# Substitutions in a minibinder against 7,8-dihydroneopterin aldolase

The binder covers a surface of 7,8-dihydroneopterin aldolase made mostly of strands and loops, where a hydrophobic patch of leucine and proline lies among charged and polar side chains. The binder has 65 residues and makes most of its contacts through its second helix.

Target sequence: MRDQPLDEIQIRDLLLRCVIGINDWERDIKQDVLINVTLYADLSAACASDHITDTIDYFTLCERISAHVEGSEHLLVEAMAEHLAGLCLEDPRVVRCRVSVEKPGALRFAQSVGVAIHRSRD

Starting binder sequence: MSDEEIAEEMRRMLRRYAEHVEGEEERRRRVAVLIIILNRRLARRGYPISEEEAIRILREKGVIR

Predicted structure:
Amino acid sequence: MRDQPLDEIQIRDLLLRCVIGINDWERDIKQDVLINVTLYADLSAACASDHITDTIDYFTLCERISAHVEGSEHLLVEAMAEHLAGLCLEDPRVVRCRVSVEKPGALRFAQSVGVAIHRSRD
Amino acid sequence: MSDEEIAEEMRRMLRRYAEHVEGEEERRRRVAVLIIILNRRLARRGYPISEEEAIRILREKGVIR
Repeated sequence: MRDQPLDEIQIRDLLLRCVIGINDWERDIKQDVLINVTLYADLSAACASDHITDTIDYFTLCERISAHVEGSEHLLVEAMAEHLAGLCLEDPRVVRCRVSVEKPGALRFAQSVGVAIHRSRD
Repeated sequence: MSDEEIAEEMRRMLRRYAEHVEGEEERRRRVAVLIIILNRRLARRGYPISEEEAIRILREKGVIR
């Protein structure tokens, strides 16, 4: 039996604004956060059937990510990423996810600073 | 991908994400973020360029500054 790589669903460069960061000056302002998500799943049923019920509802997931981030005041990008990974794994068809949360332009001499985490079902 | 196509991509992003941003400093920060996103989109399409080259093109086309 051959180990087959999983298919991917990608939410790329979701640009949102929220309160984020540990510094006092950050607690009352909104900053840009850049979100990238990859869902790893077997999409073969949807690819074959062309039926919406056979795929992951990534439109709703994107709405839920946006609602959480825009209403959140996380201290750490790590904590934000963890919460988003939890949302990604709610559909049991998602085997694994990669969630990236960045603060673009937060450092003078870097394009961005942030984290990317990987989470699997159990 | 031509310089004009690069400029038009950035113009679309500016209309979507920067048109209603209040304040010059906030708008400037948003524009800097959009340049990062632009470069990532170009790289994914097989057309990676440096940040300096992207800025040069956008200035020559009158998109920024």

All structures and binding outcomes here are computational predictions, and none has been measured. Each trial alters the best design so far, called the template, and is compared with it.

## Trial 1: E26→D

Binder E26, in helix 2, forms a salt bridge with target R17. How should the E26→D variant rank against the template?

Result: Above it in predicted binding, so this becomes the template. D26 keeps the salt bridge, the backbone of binder H20 gains a hydrogen bond to R17, and binder R30 loses contact with target L15. The shorter acid may hold R17 in a more favorable position.

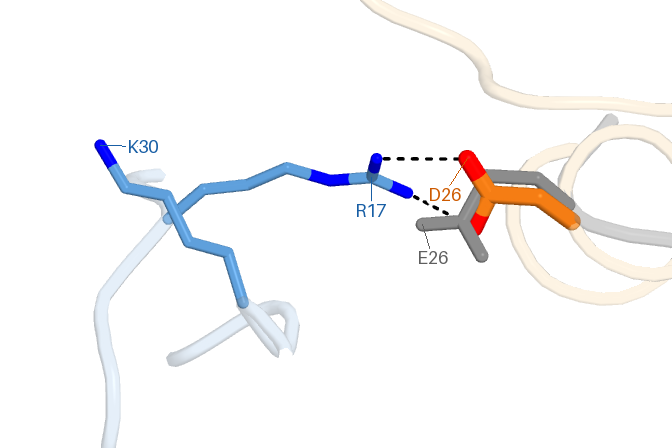
E26→D near target R17 and K30, with the old side chain gray, the new one orange and target residues blue. Only one of the repeated predictions is pictured each time, with dashes for its possible hydrogen bonds; a bond that most other predictions lack is treated as absent in the text.

## Trial 2: V33→L

Binder V33, in helix 2, rests against target L15, D32 and P104. Is V33→L one to keep or toss?

Result: Toss; predicted binding worsens greatly. The variant cannot be placed reliably on the target, which suggests there is too little room for leucine.

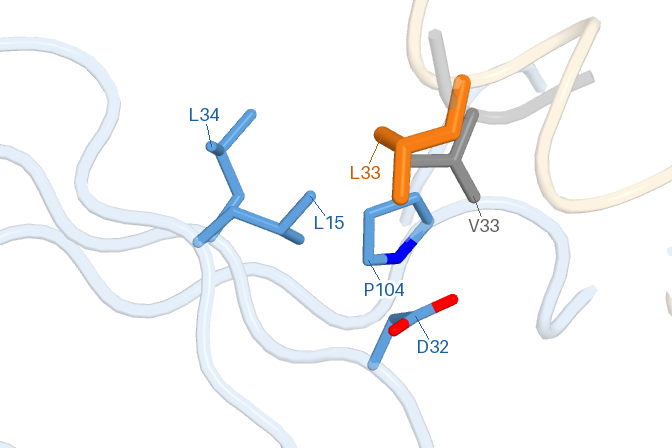
V33→L among target L15, D32, L34 and P104.

## Trial 3: H20→K

Binder H20 lies in a loop and hydrogen-bonds to target R17 through its backbone. Does H20→K improve binding?

Result: No, predicted binding stays about the same, and the template stands. K20 only grazes R17, so the backbone bond may contribute little.

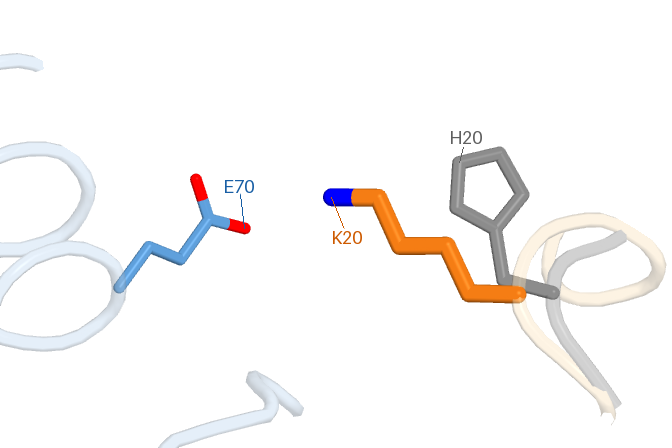
H20→K shown with target E70.

## Trial 4: Y17→N + L34→I + R44→L + E51→Y

Binder loop residue Y17 leans on target L15, which binder L34 in helix 2 just brushes. R44, also in helix 2, pairs with target D13 and lies against the like-charged R12, while E51 in helix 3 grazes target Q111. Do these substitutions make the binder stickier?

Result: No, it is predicted to be less sticky, and the set is dropped. N17 and I34 keep similar contacts, L44 and Y51 make no lasting ones, and binder H20 loses its backbone bond. Losing the D13 salt bridge is a plausible cause, though no substitution is isolated.

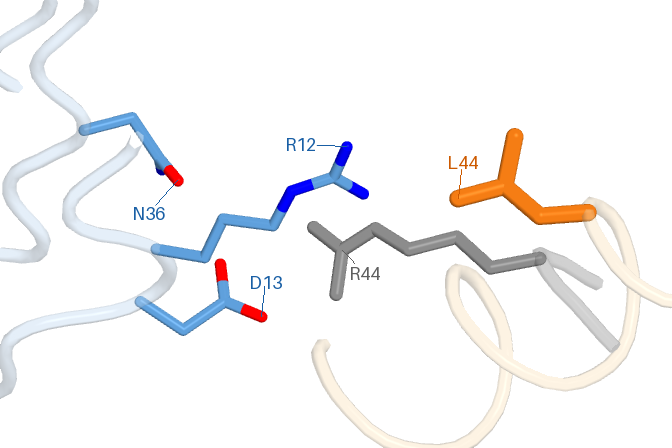
R44→L near target R12, D13 and N36.

## Trial 5: R30→V + L34→Y + R40→V + R44→F

Along helix 2, binder R30, R40 and R44 form salt bridges with target D32, E102 and D13, respectively, while binder L34 scarcely reaches target L15. Would this variant be preferred over the template?

Result: No, the template is predicted to bind far better. No dependable bound arrangement emerges. Hydrophobic side chains probably cannot replace the charge pairing, but the blame cannot be assigned to any one position.

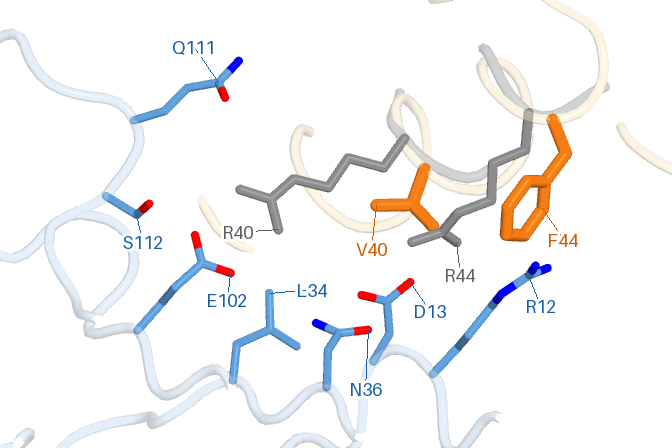
R44→F and R40→V laid onto the template's pose, near target R12, D13 and E102.

## Trial 6: R40→H

Here binder R40, the partner of target E102, changes alone. Does binding go up, go down or stay flat after R40→H?

Result: Sharply down in the prediction, with no reliable placement on the target, so R40 stays. Histidine is shorter and mostly uncharged at neutral pH, and probably cannot sustain the salt bridge.

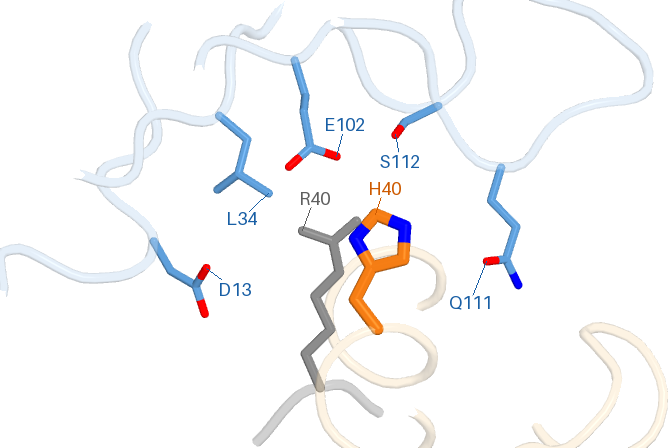
R40→H near target D13, L34 and E102.

## Trial 7: A32→Q

Binder A32 sits in helix 2 without any consistent target contact. Where should A32→Q rank against the template?

Result: Level with it in predicted binding, and A32 is retained. Glutamine also finds no steady partner, which likely explains the indifference.

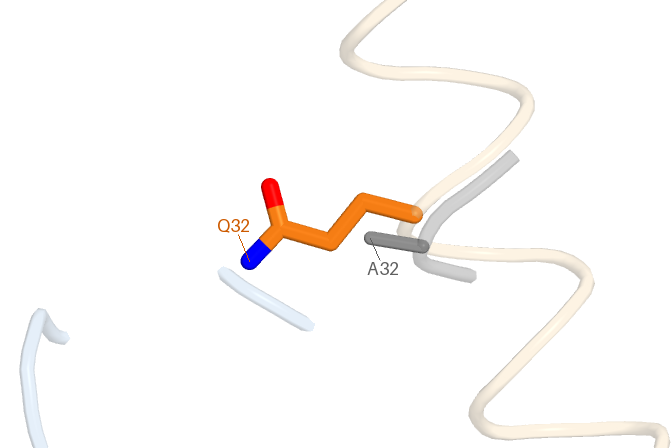
A32→Q, with no target residue close enough to draw.

## Trial 8: E51→D

Binder E51 makes only glancing contact with target Q111. For binding, should E51→D be kept or tossed?

Result: Either, since predicted binding is essentially unaffected; the template keeps E51. D51 hydrogen-bonds to Q111, but that bond may do little more than replace one with water.

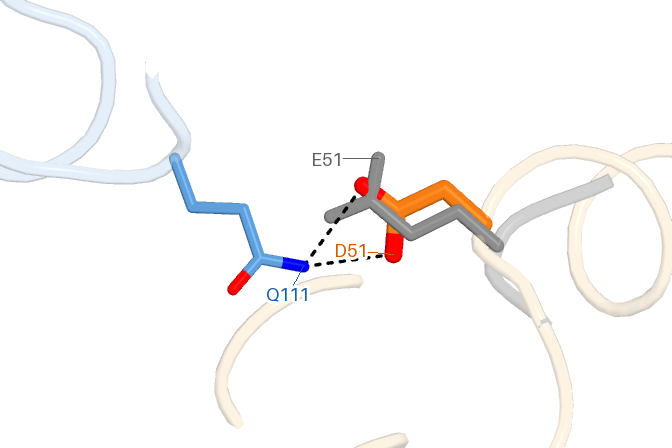
E51→D beside target Q111.

## Trial 9: I36→Y

Binder I36, in helix 2, lies against target Q111. Does I36→Y make the binder hold the target better?

Result: No, computed binding is about the same, and the template is unchanged. Y36 reaches target L34, P104, Q111 and S112 and hydrogen-bonds to E102, while binder R40 adds a salt bridge with target D13. These richer contacts do not explain the flat outcome.

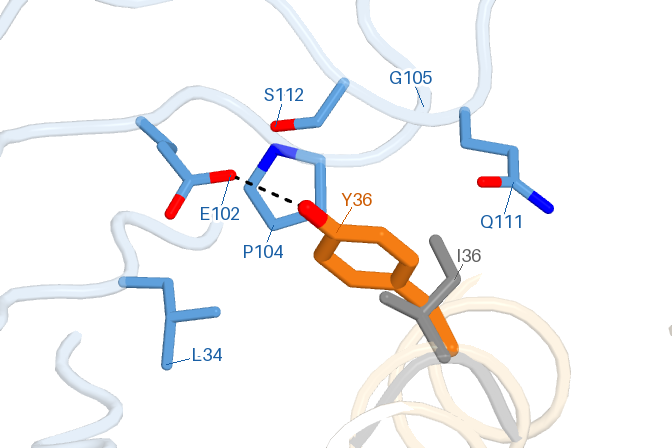
I36→Y among target L34, E102, P104, Q111 and S112.

## Trial 10: V33→A + I36→L + E51→R + R65→Q

Binder V33 touches target L15, D32 and P104. Binder I36 meets target Q111, E51 skims it, and the terminal R65 has no steady partner. Is the binder stickier with these substitutions?

Result: Yes, it is predicted to be far stickier, and it becomes the template. The binder shifts on the surface, with A33 against target L15 and P104, L36 against L34 and Q111, and R51 against Q111. Binder R28 now hydrogen-bonds to the backbone of target G105, R29 hydrogen-bonds to target Q31, and R40 adds a salt bridge with target D13. The small alanine may let the helix settle into these contacts, but this trial cannot separate the substitutions.

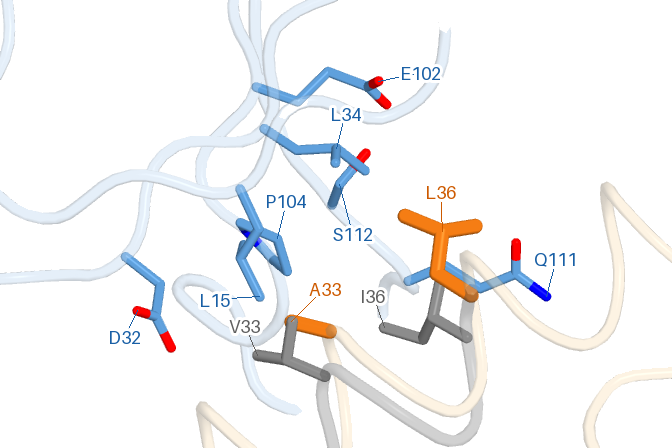
V33→A and I36→L near target L15, L34, P104 and Q111.

## Trial 11: L36→H

Binder L36 nestles against target L34 and Q111. Would L36→H be preferred for engaging the target?

Result: No, the template binds far better in the prediction. H36 hydrogen-bonds to target E102 and Q111 and touches S112, but leaves target L34. Binder R28 loses its bond to target G105, and A33 loses target L15. Since tyrosine is tolerated in the earlier template, the likely problem is disturbance of the new seating more than polarity itself.

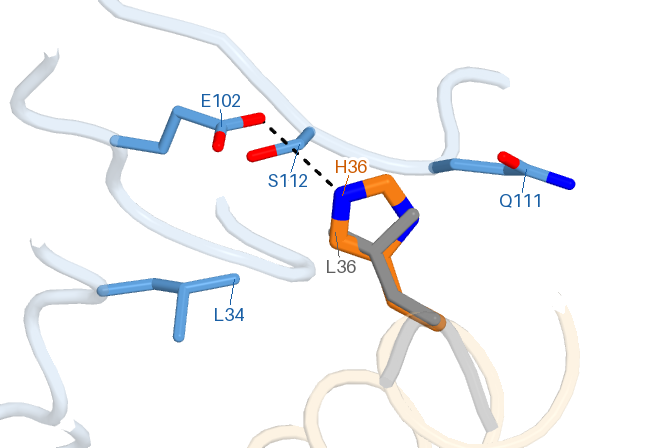
L36→H among target L34, E102, Q111 and S112.

## Trial 12: R29→V

Binder R29, in helix 2, hydrogen-bonds to target Q31 and lies along G105. Is binding up, down or flat after R29→V?

Result: Predicted binding is far down, so R29 stays. V29 only brushes target D32 and P104, and binder R28 loses its bond to G105. Valine lacks arginine's reach and hydrogen-bond donors, which probably loosens this end of the helix.

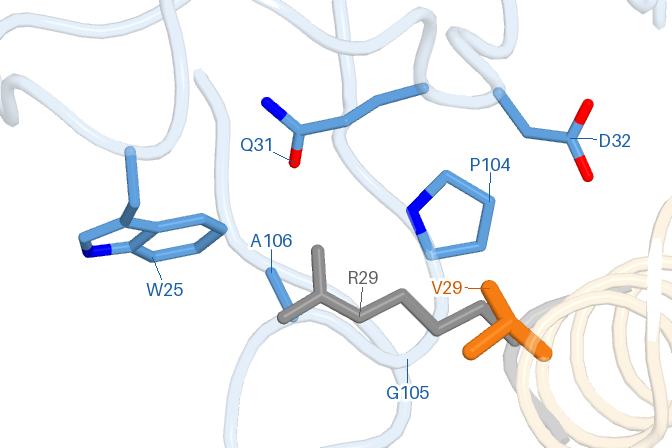
R29→V near target Q31, D32, P104 and G105.

## Trial 13: D26→E

Binder D26 pairs with target R17. How should D26→E, which restores the starting residue, rank against the template?

Result: Far below it in predicted binding, so D26 stays. E26 still pairs with R17, but binder R40 loses its salt bridge with target D13. Together with trial 1, this suggests that the acid's length matters, perhaps by setting how the helix lies.

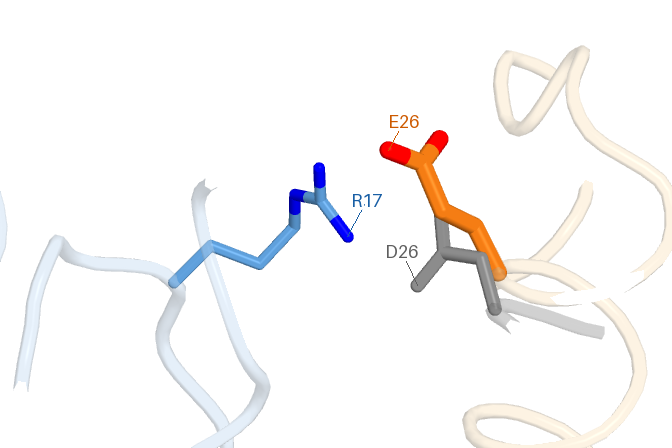
D26→E beside target R17.

## Trial 14: L36→I

Binder L36 contacts target L34 and Q111, and isoleucine is the same size with different branching. Keep or toss L36→I?

Result: Keep; predicted binding improves, and this becomes the template. I36 touches the same residues, so the contacts do not explain the gain, though its shape may fit more snugly. Leucine is therefore unlikely to account for the advance in trial 10.

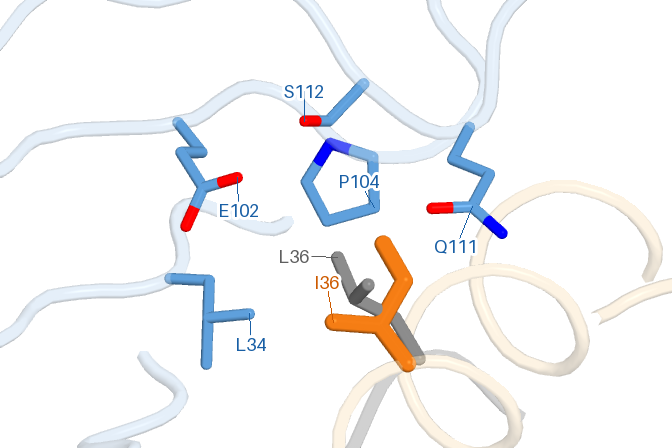
L36→I near target L34, P104 and Q111.

## Trial 15: Q65→R

Binder Q65 ends the chain and has no lasting target contact. Does Q65→R strengthen binding?

Result: No, modelled binding stays about the same, and Q65 is retained. R65 finds no steady partner either. That leaves V33→A, E51→R or both as the likely source of the gain in trial 10.

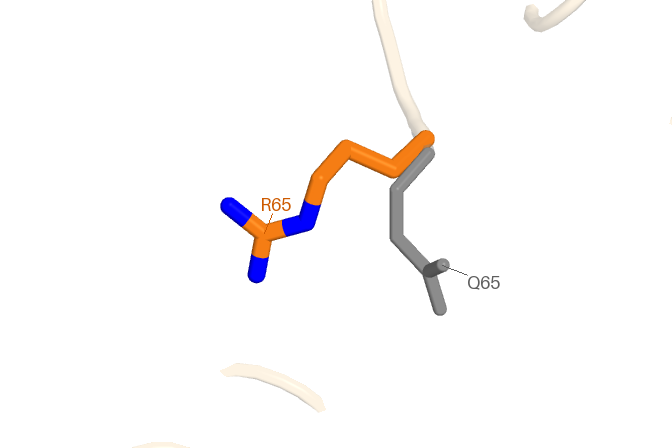
Q65→R, with no target residue close enough to draw.

## Trial 16: Y17→W + D26→E + R28→D + I36→M

Binder Y17 rests on target L15, D26 pairs with target R17, R28 bonds to the backbone of target G105, and I36 meets target L34 and Q111. Does this combination make the binder stickier?

Result: No, it is predicted to be far less sticky, and the template stands. W17 and D28 lack steady contacts, E26 keeps its salt bridge, and M36 trades target L34 for P104. Binder R30 gains contact with target L15 as A33 loses it, and binder H20 and R29 lose their hydrogen bonds. D26→E, harmful alone, probably contributes, while the other substitutions' shares are unknown.

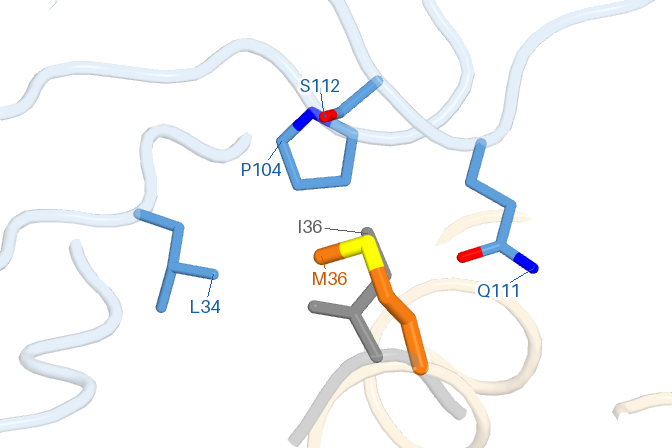
I36→M among target L34, P104, Q111 and S112.

## What the target wants from a binder

The best design is that of trial 14. It differs from the start by E26→D + V33→A + E51→R + R65→Q and is predicted to bind far better.

Final binder sequence: MSDEEIAEEMRRMLRRYAEHVEGEEDRRRRVAALIIILNRRLARRGYPISREEAIRILREKGVIQ

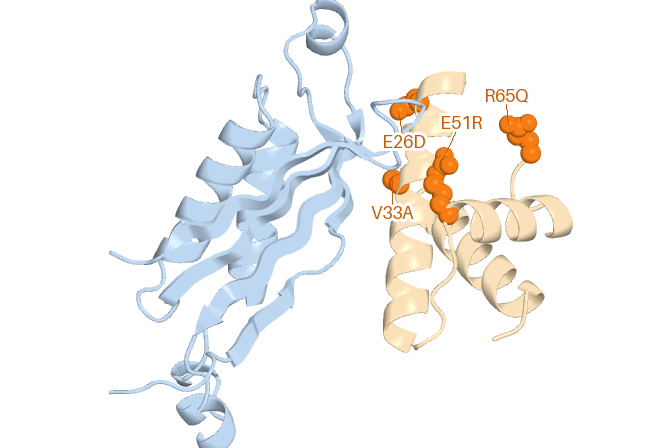
The whole final complex, with the target pale blue, the binder pale orange and side chains that differ from the start as orange spheres.

The predictions favor a helix that lays compact hydrophobic side chains, binder A33, I36 and I37, over target L15, L34 and P104. Position 33 appears to need a small residue, and position 36 does better with isoleucine than leucine.

Around that core, they favor a short acid at binder position 26 for target R17, and arginines at 29 for target Q31 and at 40 for target D13 and E102. Binder Y17, R28, R30, R44 and R51 also contact the target, though their individual worth is not isolated.

The substitutions to avoid, by these predictions, are glutamate at 26, valine at 29, leucine at 33, histidine at 36 or 40, and wholesale replacement of the interface arginines with hydrophobic residues.